# A minibinder for a DUF503 domain-containing protein

The target is a DUF503 domain-containing protein from Bacillota.

Target sequence: MIIGICRIEIFLPNSQSLKEKRRVLKSLIQKLRQKFNISIAEIENQDKWQKTTLAIVCVSSSSRFVNKVIEQILNEIEKFNDGHVINYDIEII

Starting binder: DPSPESEAERRRFIRLILILVEALKDAKQNNPQIARDLLIIIRRYIRRSPVDAELKAEARALLDEVN

Predicted starting complex, target first:
């Protein structure tokens, strides 16, 4: 068993308050949890209106599967009208 | 041995442990199977990491606080 770890920075262009950001993030995180068997949490930029950093963790026996899941998650975030991926990094342990 | 490689390994270890501890907190609330699997793998990662025993002990203490 291995862990895939993805740290993702997301720009939220339409968020104008922390309350609105939290509503947008709740919707995004809920959608991702529904589609993927992952752990997901905001780890940085909790105080920013238009920026968040999410950590996504996937457990599998296959690194190919982990990379596929992370790729699909990145695509889901880009399809999400209220968010754009700024940067990400992937670690497998 | 404070070589540049040793410092890089310590920074990577600290960064990953902090992320993994947050992921474990989330998994305990939202996905108990991931939480169980994560705990096993995090312990293995700590054991096998090329970092000093003091840093490993600190990482284990953080893990125990969550668990």
């Amino acid at each position: 068993m291995i862990i895939g770890i993805c740290r993702i920075e997301i720009f939220l262009p339409n968020s104008q308050s922390l309350k609105e950001k939290r509503r947008v993030l709740k919707s995004l995180i809920q959608k991702l949890r529904q589609k993927f068997n992952i752990s997901i949490a905001e780890i940085e930029n909790q105080d920013k209106w238009q920026k968040t950093t999410l950590a996504i963790v996937c457990v599998s026996s296959s690194s190919r599967f982990v990379n596929k899941v992370i790729e699909q998650i990145l695509n889901e975030i880009e399809k999400f009208n209220d968010g754009h991926v700024i940067n990400y990094d992937i670690e497998i342990i | 041995d404070p070589s540049p490689e040793s410092e890089a390994e310590r920074r990577r270890f600290i960064r990953l442990i902090l992320i993994l501890v947050e992921a474990l907190k989330d998994a305990k609330q939202n996905n108990p199977q991931i939480a169980r699997d994560l705990l096993i793998i995090i312990r293995r990662y700590i054991r096998r990491s090329p970092v000093d025993a003091e840093l490993k002990a600190e990482a284990r203490a953080l893990l125990d606080e969550v668990n």

All structures and binding changes described here are computer predictions, not laboratory measurements.

## The binder's first two helices

The first variant has phenylalanine in place of Ile19, aspartate in place of Glu22 and lysine in place of Tyr45. In the parent, the starting binder, Ile19 and Glu22 rest against the target's Ile43, and Tyr45 against its Ile93. Against the target, this form is predicted to perform far worse than the parent. No reliable bound structure emerges, so the loss cannot be traced to one substitution.

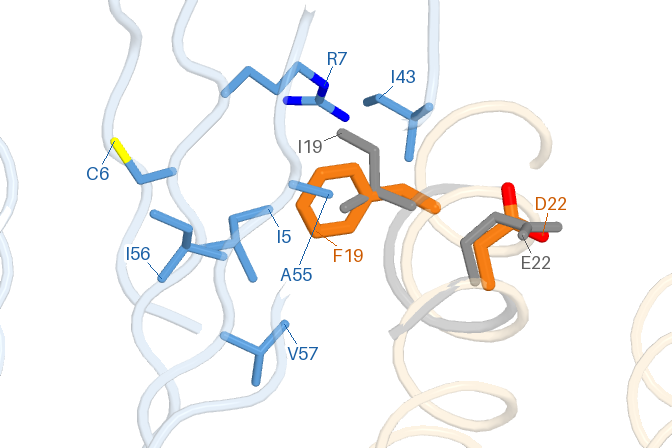
Phe19 and Asp22 near the target's Ile5, Arg7 and Ile43, with old side chains gray, new ones orange and target residues blue. The close-ups each come from a single predicted structure, whose polar contacts are dashed; the description keeps to bonds found in a majority of the models.

Next come leucine in place of Arg15, arginine in place of Leu20 and arginine in place of Asp37. Arg15 grazes the target's Asp89 and Glu91, Leu20 lies on its Ile3 and Ile5, and Asp37 meets its Val59. With these substitutions, the binder's modelled hold loosens sharply, and its placement becomes uncertain. Burying a charge among isoleucines is costly, which makes Arg20 a plausible culprit.

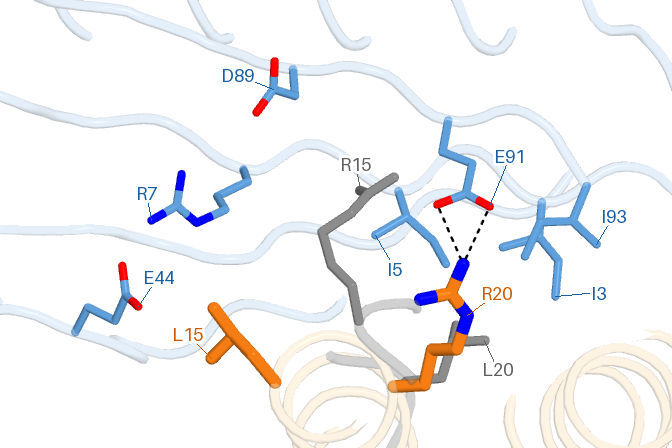
Arginine in place of Leu20 and leucine in place of Arg15, with the target's Ile3, Ile5, Asp89 and Glu91.

Another variant has asparagine in place of Asp26, glutamate in place of Asp37 and valine in place of Leu38. Asp26 forms a salt bridge with the target's Arg33 and hydrogen bonds with its Ser39 and Ile40 backbone. Asp37 touches the target's Val59, and Leu38 covers its Ile3, Val57 and Val59. When you make these substitutions, predicted affinity falls steeply, and no dependable complex results. Conservative-looking changes may still matter: asparagine lacks the charge for a salt bridge, and valine lacks leucine's reach.

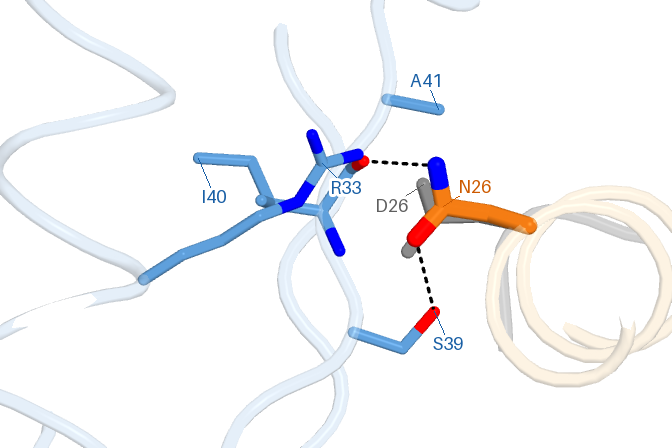
Asparagine in place of Asp26, with the target's Arg33, Ser39 and Ile40.

Now consider lysine in place of Leu38, methionine in place of Arg44 and phenylalanine in place of Tyr45. Leu38 sits on the nonpolar patch just described, Arg44 hydrogen-bonds to the target's Met1 backbone, and Tyr45 leans on its Ile93. This form is computed to perform far worse than the parent. Its binding position is unresolved, though a charged lysine on that patch is a likely liability.

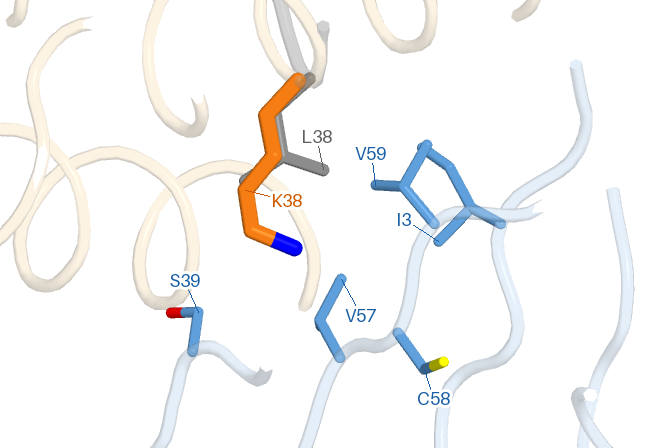
Lysine in place of Leu38, laid onto the parent's pose, with the target's Ile3, Val57 and Val59.

The next variant has phenylalanine in place of Leu16, proline in place of Ile19 and asparagine in place of Ile41. The old residues touch, respectively, the target's Glu91, its Ile43, and its Met1, Ile2 and Ile3. With these changes, the predicted hold weakens greatly. Phe16 spreads onto target residues including Ile5 and Arg7, Pro19 meets Arg7 and Ile43, and Asn41 keeps only Ile3. Proline may distort helix 1, and the binder's Arg15 now sits near the like-charged target Arg7.

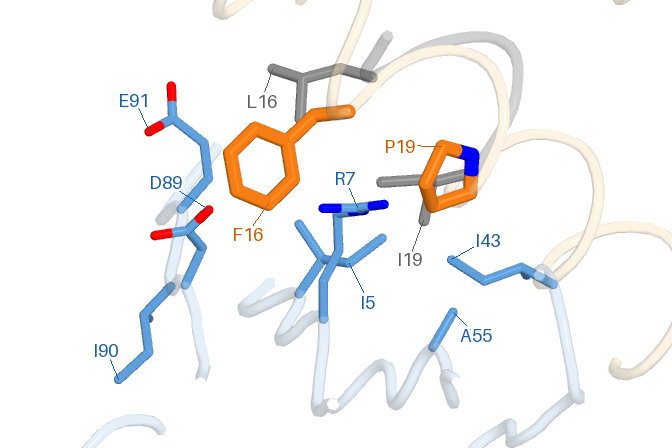
Phenylalanine in place of Leu16 and proline in place of Ile19, with the target's Ile5, Arg7, Ile43 and Glu91.

## Helices 2 and 3 and the target's N-terminus

Alanine in place of Ile41 trims the side chain that touches the target's Met1, Ile2 and Ile3. When you put it into the binder, predicted affinity rises, and this variant becomes the parent. Ala41 touches only the target's Ile3, but the binder's Asn31 gains a hydrogen bond to the target's Ile38 backbone, and its Asp26 and Ile34 settle against the target's Ser39. Removing a β-branched residue may favor the helix or let it seat more comfortably.

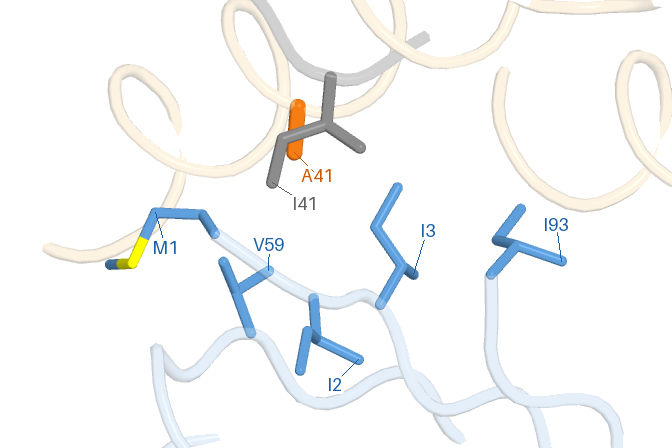
Alanine in place of Ile41, with the target's Met1, Ile2 and Ile3.

Alanine in place of Asp64 alters a helix 3 residue with no lasting target contact. The alanine form is predicted to perform on a par with the parent, which is retained. Ala64 also stays clear of the target, probably explaining why the lost charge matters little.

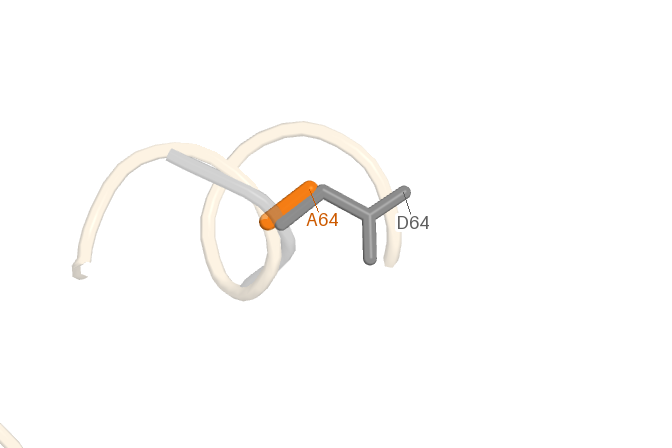
Alanine in place of Asp64, with no target residue near enough to draw.

Serine in place of Asp37 shortens a side chain that, in this parent, rests on the target's Met1. With serine, the modelled hold is essentially unchanged, and the parent stays. Ser37 only brushes the target's Met1 and Val59, while the binder's Gln33 gains a hydrogen bond to the target's Asn37. The aspartate appears dispensable.

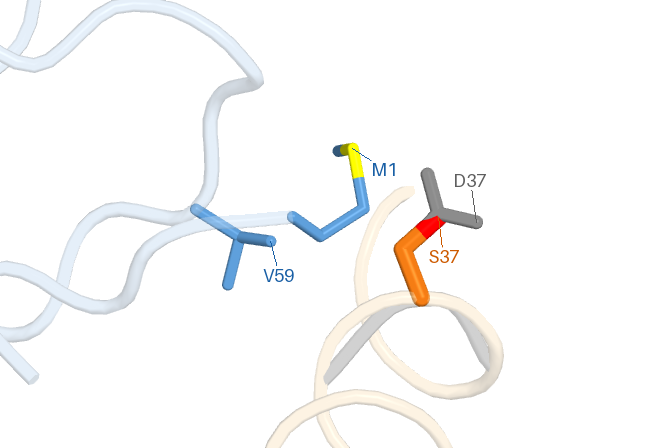
Serine in place of Asp37, with the target's Met1 and Val59.

The following variant has leucine in place of Ala23, alanine in place of Ile40 and leucine in place of Ala41. Ala23 touches the target's Val57 and makes a backbone hydrogen bond with its Ser39. The binder's Ile40 has no stable contact, and Ala41 meets the target's Ile3. When you introduce all three, predicted affinity holds, and the parent is kept. Leu23 retains the bond and reaches further, to target residues including Ala55 and Ile56, while Leu41 adds Met1 and Val59. The contacts gained around the target's Ile38 and Ser39 with Ala41 disappear, perhaps cancelling the extra packing.

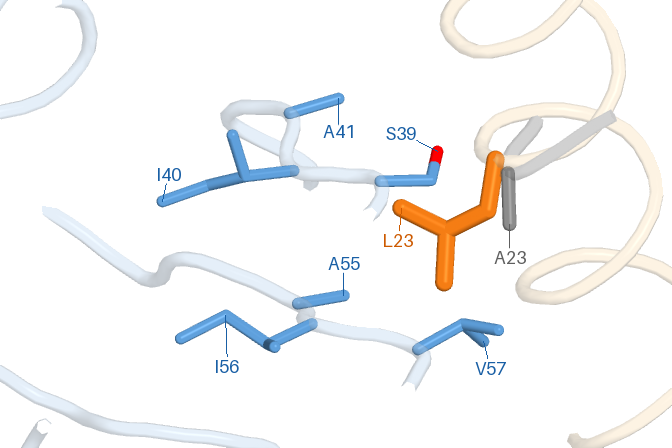
Leucine in place of Ala23, with the target's Ser39, Ala55, Ile56 and Val57.

## The ends of helix 2 and the face of helix 1

Take leucine in place of Pro2, leucine in place of Ile34 and glutamate in place of Arg44. Pro2 has no persistent target contact, Ile34 lies on the target's Ile38 and Ser39, and Arg44 now just grazes its Met1. This form is predicted to outperform the parent and replaces it, carrying all three substitutions forward. Leu34 keeps the old contacts and adds the target's Val59, while Leu2 and Glu44 make no steady contact. Better packing at position 34 is a reasonable explanation, but no variant isolates it.

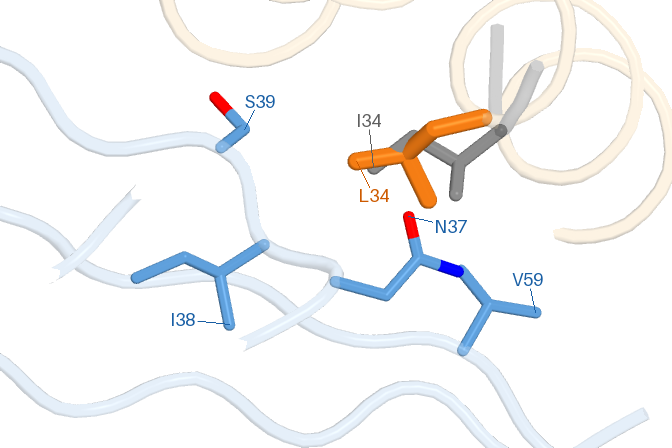
Leucine in place of Ile34, with the target's Ile38, Ser39 and Val59.

Glutamate in place of Arg48 reverses the charge of a residue that skims the target's Ile93. With glutamate, the computed hold stays about the same, so the parent remains. Glu48 loses even that light touch, suggesting that this position contributes little.

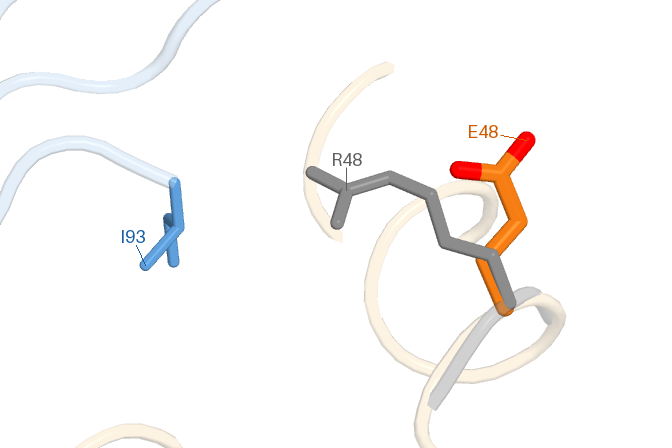
Glutamate in place of Arg48, with the target's Ile93.

Next are phenylalanine in place of Ile19, threonine in place of Asp26 and tyrosine in place of Ile42. Ile19 now lies on the target's Ile5 and Ile43, Asp26 bonds to its Arg33, Ser39 and Ile40, and Ile42 brushes its Ile3. When you make these changes, predicted affinity falls. Phe19 leaves the target's Ile43 for Arg7, Ala55 and Val57, Tyr42 rests on Ile3, and Thr26 loses the aspartate's bonds. The salt bridges from the binder's Arg12 and Arg15 to the target's Glu91 also vanish. Added aromatic packing apparently cannot repay these polar losses.

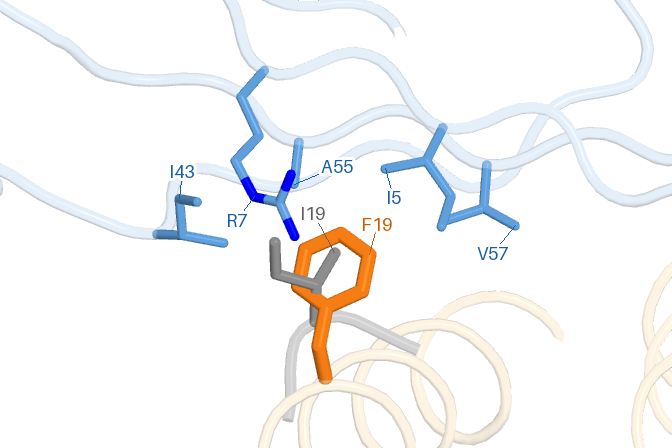
Phenylalanine in place of Ile19, with the target's Ile5, Arg7, Ile43, Ala55 and Val57.

Another variant has lysine in place of Arg15, glycine in place of Ala27 and glutamate in place of Tyr45. Arg15 pairs with the target's Glu91, Ala27 lightly touches its Ser39, and Tyr45 covers its Ile93. This form performs worse than the parent in the prediction. Lys15 loses the salt bridge despite keeping the charge, while Gly27 and Glu45 keep the same target neighbors. The missing bridge, glycine's flexibility and a carboxylate against isoleucine could each contribute.

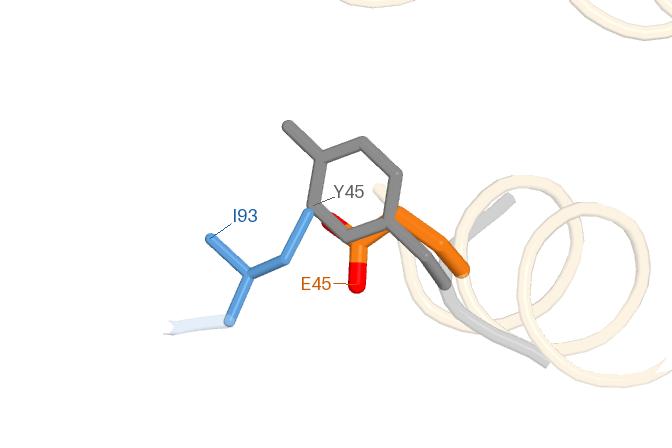
Glutamate in place of Tyr45, with the target's Ile93.

Now the binder receives tryptophan in place of Ile19, aspartate in place of Asn30 and isoleucine in place of Tyr45. The old residues touch, respectively, the target's Ile5 and Ile43, its Arg33, and its Ile93. With these substitutions, the modelled hold loosens greatly. Trp19 trades the target's Ile5 for Arg7, Ile45 adds Ile3, and Asp30 loses Arg33 despite their opposite charges. The binder's Arg15 and Leu16 both leave the target's Glu91, so the bulky ring may be displacing helix 1.

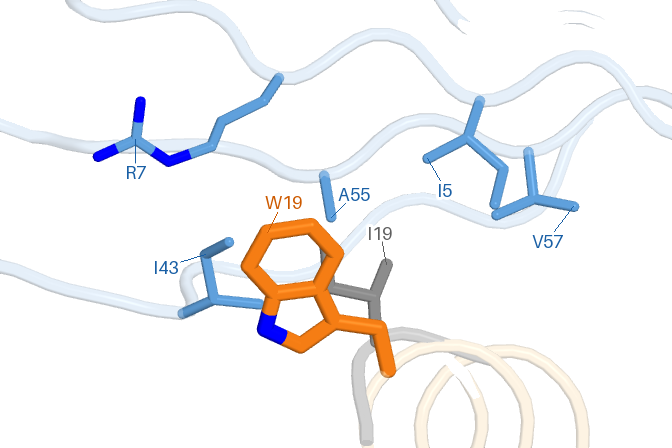
Tryptophan in place of Ile19, with the target's Ile5, Arg7 and Ile43.

## Around the target's Ser39 and Val59

Consider histidine in place of Ala23, serine in place of Leu34 and valine in place of Tyr45. Ala23 sits against the target's Ser39 and Val57, Leu34 against its Ile38, Ser39 and Val59, and Tyr45 against its Ile93. When you put these into the binder, predicted affinity drops sharply, with no trustworthy bound arrangement. Leucine was tolerated at position 23, so histidine's polarity or shape is more suspect than size alone, and the smaller Ser34 and Val45 may also give up packing.

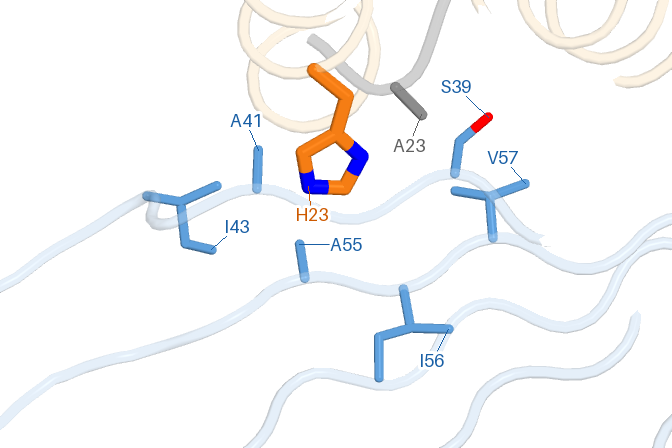
Histidine in place of Ala23, with the target's Ser39, Ala55 and Val57.

The next variant has valine in place of Asp26, arginine in place of Leu34 and histidine in place of Leu38. Asp26 bonds to the target's Arg33, Ser39 and Ile40, and both leucines adjoin its Val59. This form is predicted to perform far worse than the parent. Arg34 hydrogen-bonds to the target's Asn37 and Ile38 backbone, and His38 to its Ser39. However, Val26 loses the aspartate's bonds, and the binder's Ala23 and Asn31 lose theirs. The new bonds seem a poor exchange for the original network and nonpolar cover.

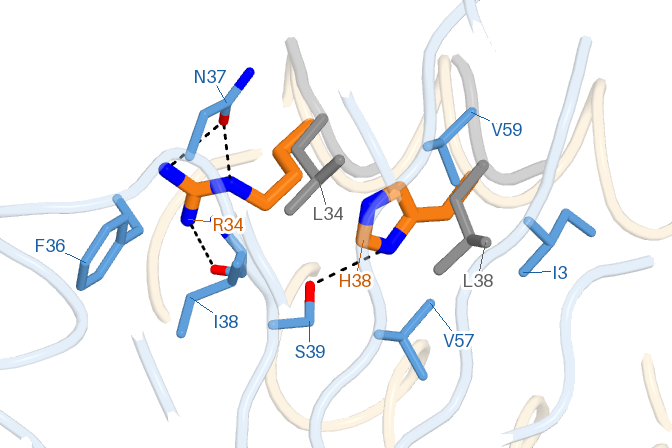
Arginine in place of Leu34 and histidine in place of Leu38, with the target's Asn37, Ile38, Ser39 and Val59.

Threonine in place of Ala27 enlarges a residue in faint contact with the target's Ser39. With threonine, the predicted hold loosens. Thr27 hydrogen-bonds to that serine, but the binder's Asp26 loses its bonds to the target's Ser39 and Ile40 backbone, and Arg15 loses its bridge to the target's Glu91. The new hydroxyl probably competes with Asp26, so gaining one interaction costs others.

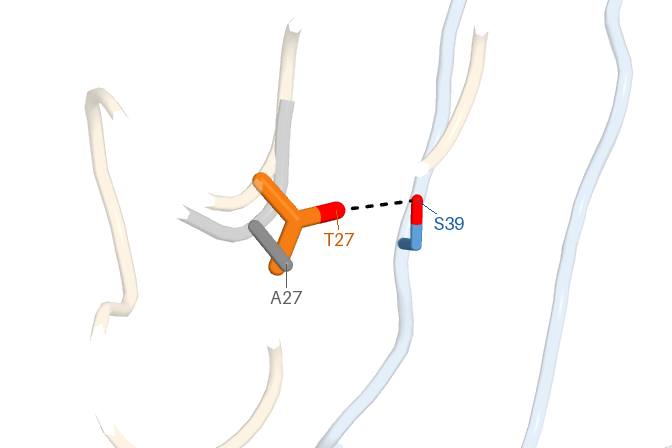
Threonine in place of Ala27, with the target's Ser39.

Leucine in place of Ala41, this time alone, lengthens a side chain touching the target's Ile3. When you put it into the binder, computed affinity holds, and alanine is retained. Leu41 adds the target's Met1 and Val59, while the binder's Leu16 and Leu20 slip off the target's Ile93 and Val57, respectively. Since leucine is tolerated, isoleucine's earlier disadvantage probably reflects branching more than size.

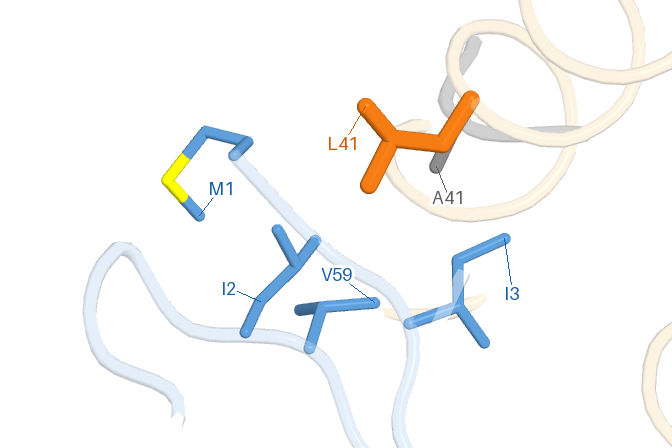
Leucine in place of Ala41, with the target's Met1, Ile3 and Val59.

## What the target wants from a binder

The best design carries Leu2, Leu34, Ala41 and Glu44. It is predicted to bind far better than the starting binder, with a confidently modelled interface.

Final binder: DLSPESEAERRRFIRLILILVEALKDAKQNNPQLARDLLIAIREYIRRSPVDAELKAEARALLDEVN

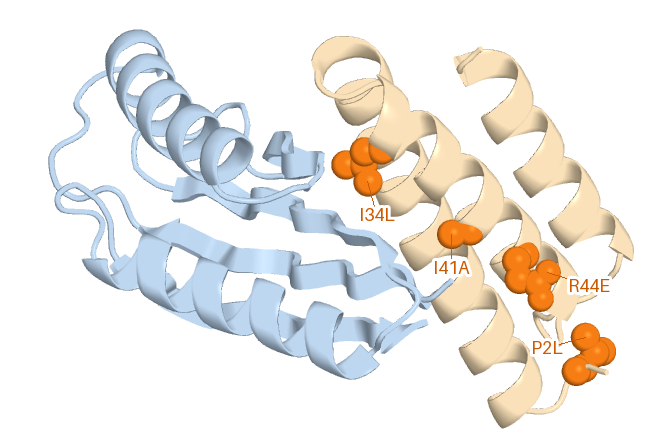
The final complex, with the target pale blue, the binder pale orange and side chains that differ from the start as orange spheres.

The predictions favor aliphatic side chains over the target's nonpolar strands: the binder's Ile19 on Ile5 and Ile43, Leu20 on Ile3, Ile5 and Val57, and Leu34 and Leu38 around Val59. Leu16 and Tyr45 cover the target's Ile93. Alanine or leucine suits binder position 41, and position 23 also appears to accept either.

They also favor keeping the polar anchors: the binder's Asp26 for the target's Arg33, Ser39 and Ile40 backbone, Asn31 for its Asn37, and Arg12 and Arg15 for its Glu91. Binder positions 37, 48 and 64 tolerate the changes tried singly.

The predictions argue against threonine at binder position 27. More tentatively, because these substitutions came in groups, they disfavor replacing Asp26 or Tyr45, aromatic rings or proline at 19, and polar or charged side chains at 20, 23, 34 and 38. Added contacts count for little when they displace the existing anchors.